The target is a carbohydrate-binding family V/XII protein from an unclassified Mesorhizobium, possibly a single domain of it.

Target sequence: MADMHAQLAWLSERCGALEACVKELQERPVAQYRGVWANEETYKRGDMTTFGGSTWHCELDSSRGVRPGDGIGWRLMVKKGRDGRDAR

Starting nanobody, numbered sequentially along the chain: QVQLQESGGGLVQAGGSLRLSCAASGRTSGIENMGWFRQAPGKEREFVAAINWSSGSTNYADSVKGRFTISRDNAKNTVYLQMNSLKPEDTAVYYCAADVLLSSGSLKHYWGQGTQVTVSS

Computed backbone of the complex, before any changes:
Amino acid sequence: MADMHAQLAWLSERCGALEACVKELQERPVAQYRGVWANEETYKRGDMTTFGGSTWHCELDSSRGVRPGDGIGWRLMVKKGRDGRDAR
Amino acid sequence: QVQLQESGGGLVQAGGSLRLSCAASGRTSGIENMGWFRQAPGKEREFVAAINWSSGSTNYADSVKGRFTISRDNAKNTVYLQMNSLKPEDTAVYYCAADVLLSSGSLKHYWGQGTQVTVSS
Repeated sequence: MADMHAQLAWLSERCGALEACVKELQERPVAQYRGVWANEETYKRGDMTTFGGSTWHCELDSSRGVRPGDGIGWRLMVKKGRDGRDAR
Repeated sequence: QVQLQESGGGLVQAGGSLRLSCAASGRTSGIENMGWFRQAPGKEREFVAAINWSSGSTNYADSVKGRFTISRDNAKNTVYLQMNSLKPEDTAVYYCAADVLLSSGSLKHYWGQGTQVTVSS
């Protein structure tokens, strides 16, 4: 009886700690591909776009109106191919 | 570490002009882009202009195209913003920003302290 109650209390506390950990992990930013860069879109850290045939990663908490390659906060991830036909 | 220092802000009447400067110092060898953002009280910080450090390619917010010109002096690690035909809506704190590519491959962005631009009607 006493051992069973102690195990239940320990498991309850452990479950609570695990639930908190899961919540923290679920709230972490996740990289998303957002398609071709658009002037009117607002991007966040972790978002990825295609622009000029290349793939770019947003490094700012909030980015709007900032063109990849010519602006602040875009990191080149994948350089465009030589055919360049997917550039916009 | 990179430090950014803005200068050239002030009070000007509508229709007037100002020229902002931002000098980068410290470990500047990895600068990829420099530019300007601005923030009016109670508003979100918004992009103004940027210049690619190696190519000189420029990018402007729609609200400033045709009125503002960004330029650079690579030898001085300095970027300039020539602001013409100023409007009261241009009133804000202007922040210099720089992207620096570190040897680790990480891109680090830096901000200046800001310089106040006030456009009176």

All structures and binding effects described here come from computation, not experiment.

The first mutant combines D99Y and H109V in the nanobody's CDR3, and computed binding goes down. In the parent sequence, Asp99 lies against target Ile72 and hydrogen-bonds to the backbone of Gly73, while His109 rests on target Glu59 and Leu60. The mutant cannot be placed reliably on the target. Tyrosine may be too large to reproduce the backbone bond, though either mutation could be responsible.

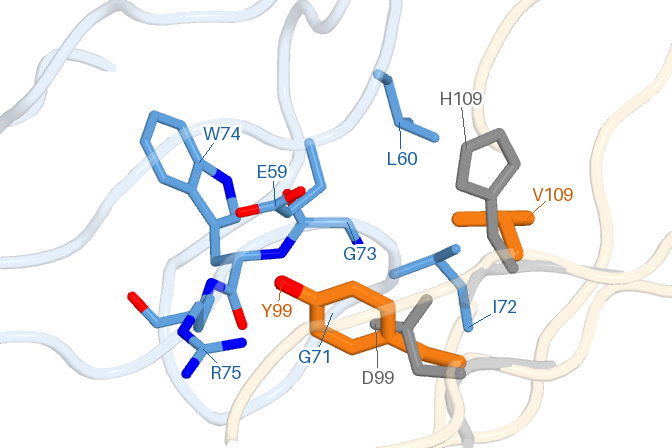
D99Y and H109V laid onto the parent's pose near target Glu59, Leu60, Ile72 and Gly73, with old side chains gray, new ones orange and target residues blue. The close-ups each come from a single predicted structure, whose polar contacts are dashed; only those that persist from model to model count as bonds in the text.

N33K with L107M is predicted to be deleterious. Asn33 in CDR1 grazes the target loop from Gly69 to Ile72, and Leu107 in CDR3 leans on target Glu59 and Arg75. No dependable complex emerges, perhaps because a long lysine crowds the loop or flexible methionine packs less well.

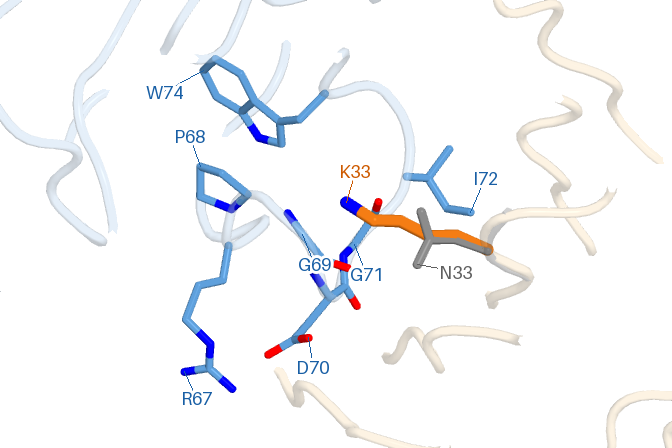
N33K overlaid on the parent's pose beside target Gly69 to Ile72.

Together, T58P, G105L and S106K leave computed binding about level. Pro58 in CDR2 gains a backbone hydrogen bond to target Arg67, but neighboring Asn59 loses its own bond to that arginine, so the effects may cancel. In CDR3, position 105 still only brushes target Arg75 and position 106 has no lasting contact. The parent sequence is kept.

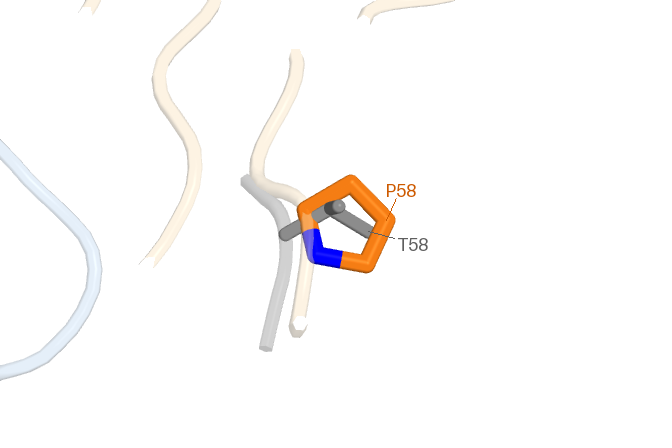
T58P, with no target residue close enough to be drawn.

The N33L, H109T mutant is expected to be a weaker binder. Its position on the target is uncertain. Leucine removes a polar amide beside the target's Gly69 to Ile72 loop, and threonine may be too short to replace histidine against target Glu59 and Leu60.

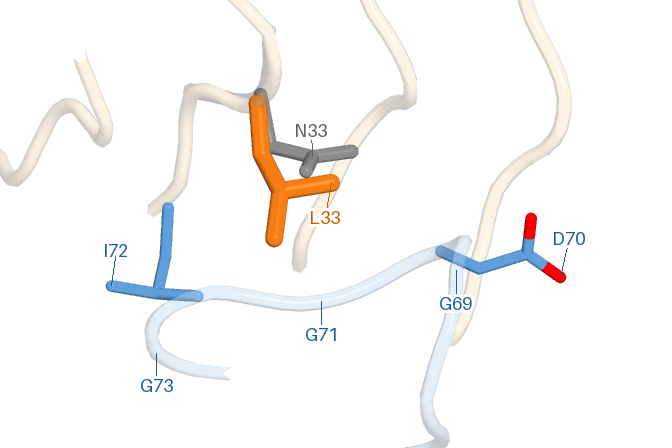
N33L superimposed on the parent's pose next to target Gly69 to Gly73.

With N33V, A98G and G105W, computed binding falls. All three original residues touch the target only lightly: Asn33 at the loop, Ala98 at Ile72 and Gly105 at Arg75. Such faint contacts do not explain why the mutant lacks a convincing pose, although replacing Asn33 is a recurring feature.

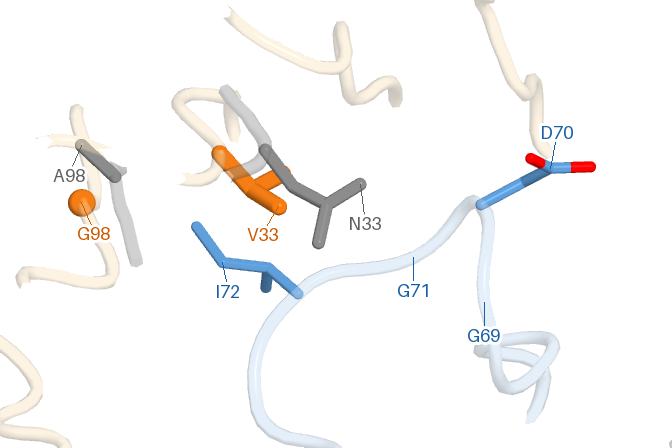
N33V and A98G with target Gly69 to Ile72.

The CDR2 pair T58R and N59E is predicted to be deleterious. Thr58 is marginal to the interface, but Asn59 hydrogen-bonds to target Arg67 and sits against both it and Asp70. The mutant has no trustworthy placement. Glutamate might pair with Arg67, but it would also bring negative charge close to Asp70.

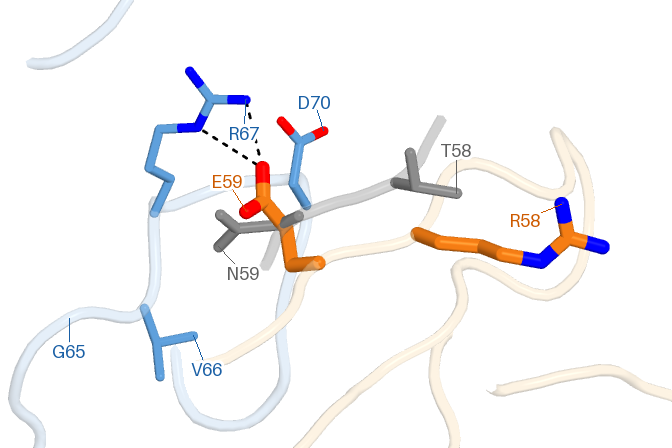
N59E and T58R near target Arg67 and Asp70.

L101I plus S103R is predicted to be neutral. Neither CDR3 position holds a steady contact with the target before or after, which probably explains why even an added charge matters little. Neither mutation is retained.

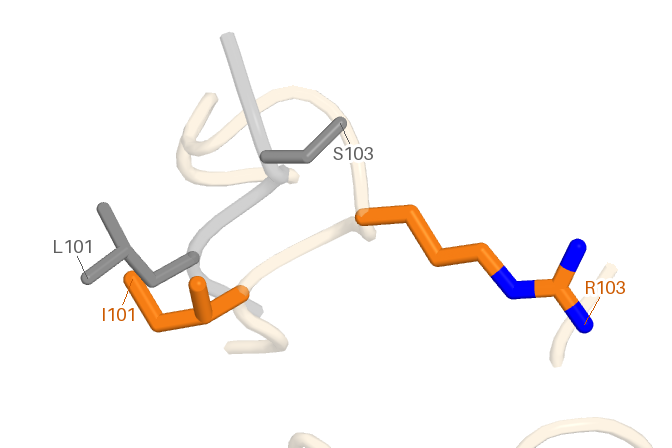
L101I and S103R, with no target residue near enough to show.

Computed binding drops for N33D with S57T. Ser57 in CDR2 hydrogen-bonds to target Asp70 in the parent sequence, whereas the mutant's contacts cannot be assigned with confidence. Threonine keeps a hydroxyl, so suspicion falls more on Asp33, whose charge could repel Asp70.

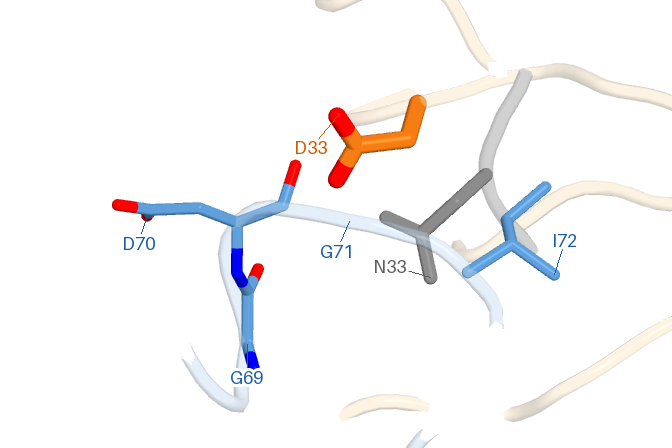
N33D beside target Gly69, Asp70, Gly71 and Ile72.

Combining N52L and D99H gives what is expected to be a weaker binder. Asn52 in CDR2 skims target Gly69 and Asp70, a polar setting that may suit leucine poorly. Histidine also replaces the aspartate that bonds to the backbone of target Gly73. The model settles on no clear arrangement.

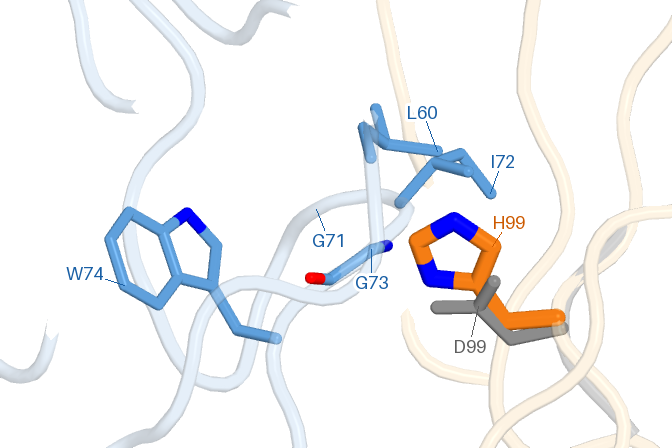
D99H laid onto the parent's pose near target Ile72, Gly73 and Trp74.

For S57A with D99V, computed binding goes down. Neither new side chain can form the hydrogen bonds that Ser57 and Asp99 make to target Asp70 and Gly73, and the pose is unresolved. Tyrosine, histidine and valine at 99 have all appeared in weaker predicted binders, suggesting that aspartate matters, though none is tested alone.

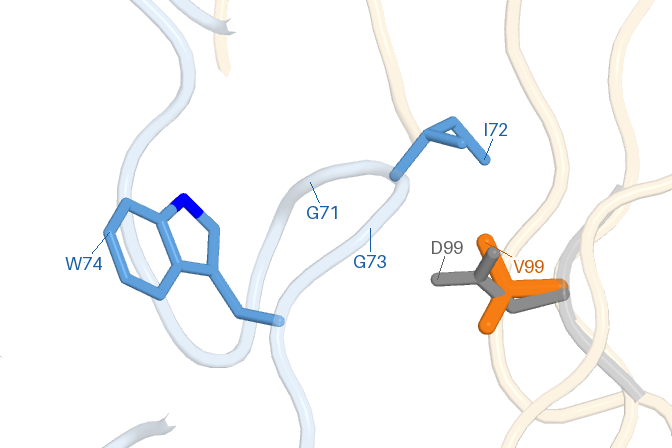
D99V overlaid on the parent's pose by target Gly71 to Trp74.

S57V with L107W is predicted to be beneficial. Trp107 keeps the contacts with target Glu59 and Arg75 and extends to Gly73 and Trp74. Val57 packs against target Asp70 instead of hydrogen-bonding to it, and nanobody Asn52 takes up that bonding role. These gains seem to outweigh the loss of packing between framework Phe37 and target Val66, and between Asn59 and target Asp70. This mutant becomes the parent sequence.

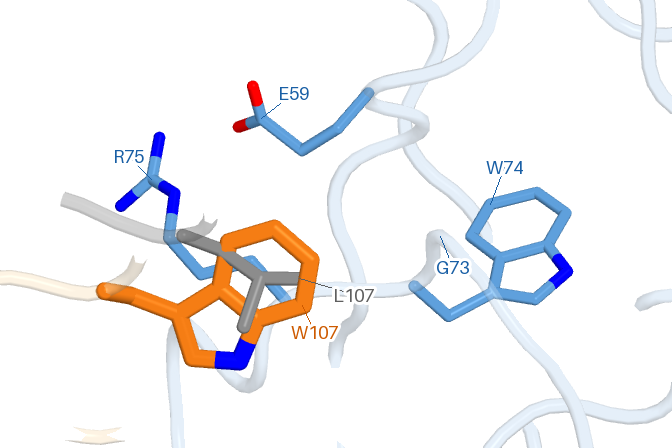
L107W with target Glu59, Gly73, Trp74 and Arg75.

Introducing A50P and A98S sends computed binding sharply down. Ala50 in CDR2 fits against target Gly71, and Ala98 just reaches target Ile72. No credible complex is found. Proline lacks a backbone NH and could distort the strand carrying position 50, but the serine may also contribute.

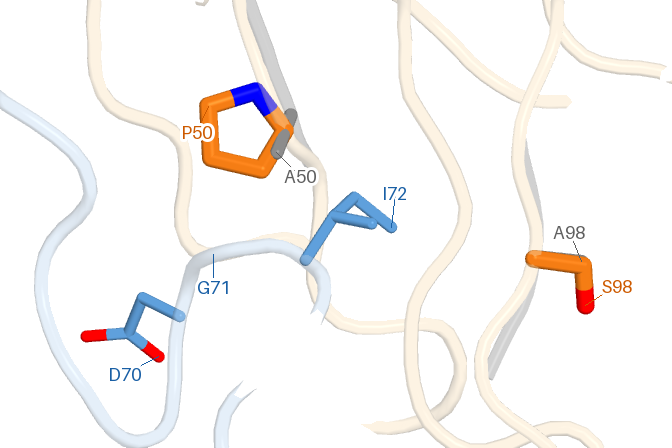
A50P and A98S superimposed on the parent's pose near target Asp70 to Ile72.

The I51L, N59G mutant is expected to be a much weaker binder. Ile51 has only glancing contact with target Asp70, whereas Asn59 both packs and hydrogen-bonds with target Arg67. Glycine removes that side chain and may loosen CDR2, plausibly explaining why the binding mode becomes uncertain.

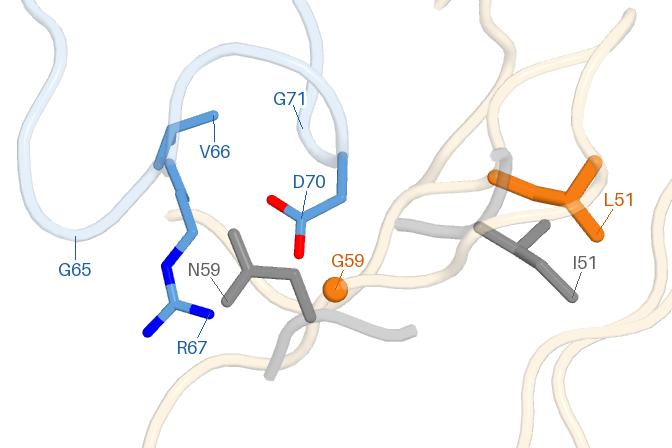
N59G and I51L near target Val66, Arg67 and Asp70.

With A50N, S104D and H109I, computed binding goes up. Asn50 preserves the packing on target Gly71 and adds a hydrogen bond to the backbone of Asp70. Nanobody Asn33 and Asn59 also gain bonds, to the backbones of target Gly69 and Asp70 respectively, and Asn33 packs on Asp70, although Thr58 loses a backbone bond to target Arg67. Ile109 rests on target Glu59 where histidine rested on Leu60, and position 104 stays out of steady contact. Amides pairing with the loop's backbone offer a likely explanation, but no mutation is isolated. All three enter the parent sequence.

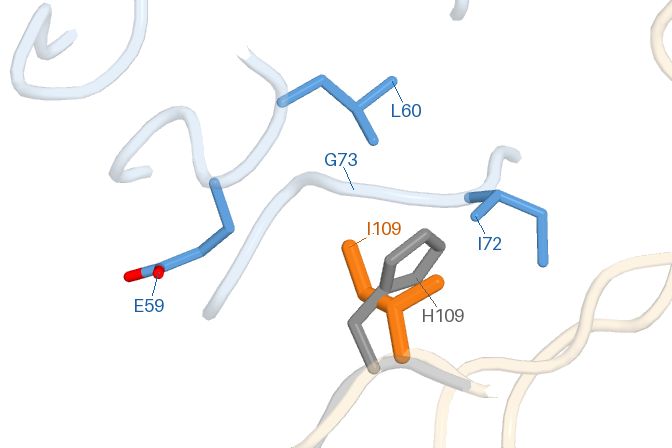
H109I with target Glu59, Leu60, Ile72 and Gly73.

A98M with W107L is expected to make a stronger binder. The restored leucine covers target Glu59, Gly73, Trp74 and Arg75 as tryptophan did, so this patch apparently needs no large ring. Met98, like alanine, scarcely meets target Ile72. Asn59 loses its bond to target Arg67 and Ala97 its packing on target Ile72, so the contacts do not account for the gain. Both mutations are carried forward.

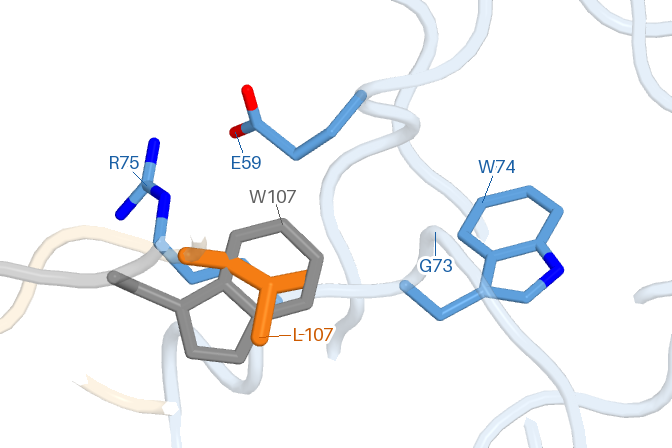
W107L alongside target Glu59, Gly73, Trp74 and Arg75.

Computed binding hardly moves with S55K and V57T. Thr57 hydrogen-bonds to target Asp70 in place of valine's packing, apparently an even trade. Lys55 gives up serine's faint contact with Asp70 and forms no lasting salt bridge, while Ala97 returns to target Ile72. The parent sequence stands.

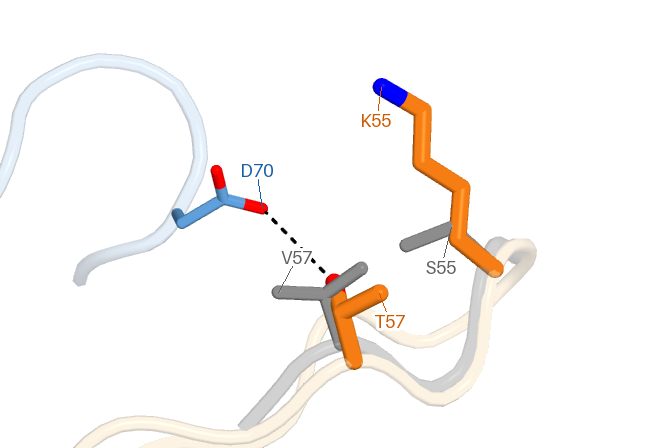
V57T and S55K near target Asp70.

N50L with N59R is predicted to be strongly deleterious. Both asparagines bond to the backbone of target Asp70, and without them the nanobody is modelled in a different pose. Leu50 now lies on target Trp10, Glu13 and Arg14, while Arg59 forms a salt bridge with Glu13 and touches Gly16 and Ala17. These new contacts seem a poor substitute for the hold on the loop.

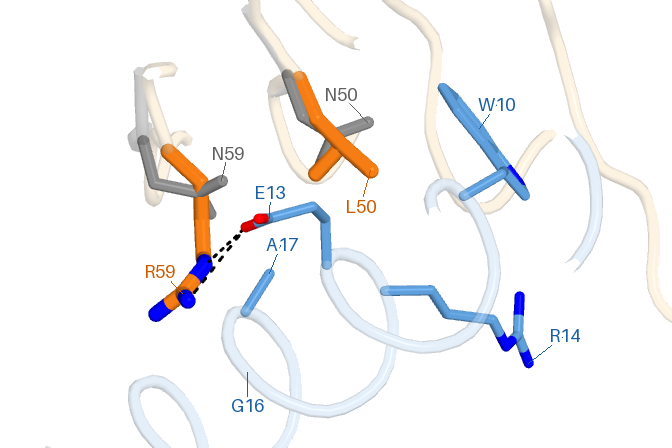
N50L and N59R, with the old binder laid onto the new pose, near target Trp10, Glu13 and Arg14.

The pairing of V57S and L107F is predicted to be neutral. Phe107 covers the same target patch as leucine, while Ser57 only grazes target Asp70. Asn59 and Ala97 regain packing on target Arg67 and Ile72, Phe37 loses it on target Leu60, and nanobody Asp62 is no longer close to the like-charged target Glu40. These shifts appear to balance, and the parent sequence is unchanged.

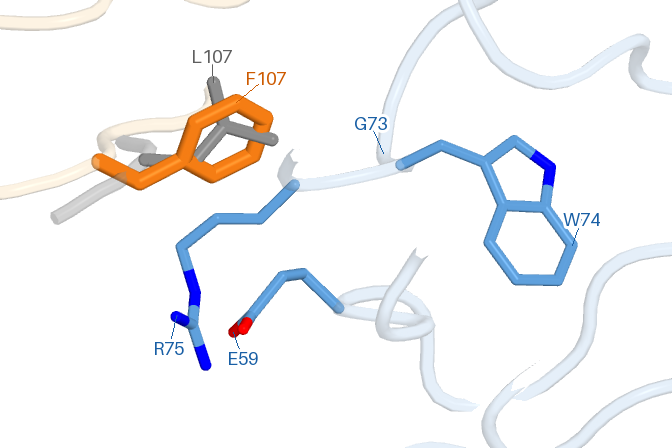
L107F with target Glu59, Gly73, Trp74 and Arg75.

The best design overall carries A50N, S57V, A98M, S104D and H109I, with position 107 back at leucine. Its modelled interface is confident, and it is expected to be a far stronger binder than the starting nanobody.

Final sequence: QVQLQESGGGLVQAGGSLRLSCAASGRTSGIENMGWFRQAPGKEREFVANINWSSGVTNYADSVKGRFTISRDNAKNTVYLQMNSLKPEDTAVYYCAMDVLLSDGSLKIYWGQGTQVTVSS

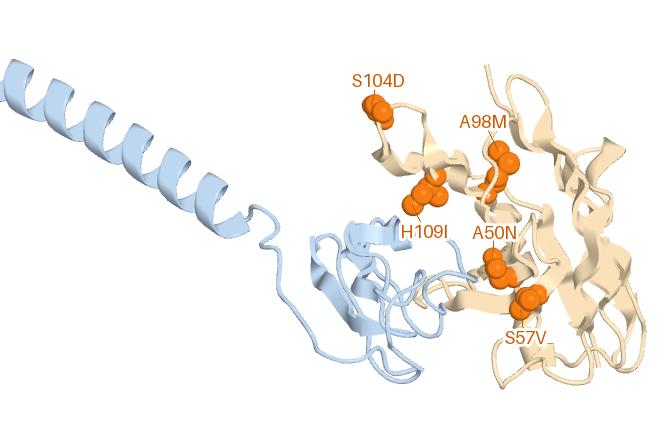
The final complex, with the target pale blue, the nanobody pale orange and side chains that differ from the start as orange spheres.

Against this target, the predictions favor compact polar side chains around its Gly69 to Gly73 loop. In the final model, nanobody Asn33 bonds to the backbone of target Gly71, Asn50 and Asn59 to that of Asp70, Asn52 to the Gly69 backbone and to Asp70, and Asp99 to the Gly73 backbone.

Nonpolar packing surrounds this network. Framework Phe37 meets target Leu60, Val66 and Ile72, framework Phe47 meets Gly65 and Val66, and Ile109 lies on Glu59 and Leu60. Position 107 suits a sizeable hydrophobic residue over target Glu59, Gly73, Trp74 and Arg75, with leucine sufficient. Position 57 accepts valine, threonine or serine in the later designs, and 101, 103 and 106 appear tolerant.

The predictions argue against replacing Asn33, Asn59 or Asp99, and against proline or leucine at 50. They also favor isoleucine over the shorter valine or threonine at 109. Each of these cautions rests on mutants with several mutations, so the role of any single residue remains an inference.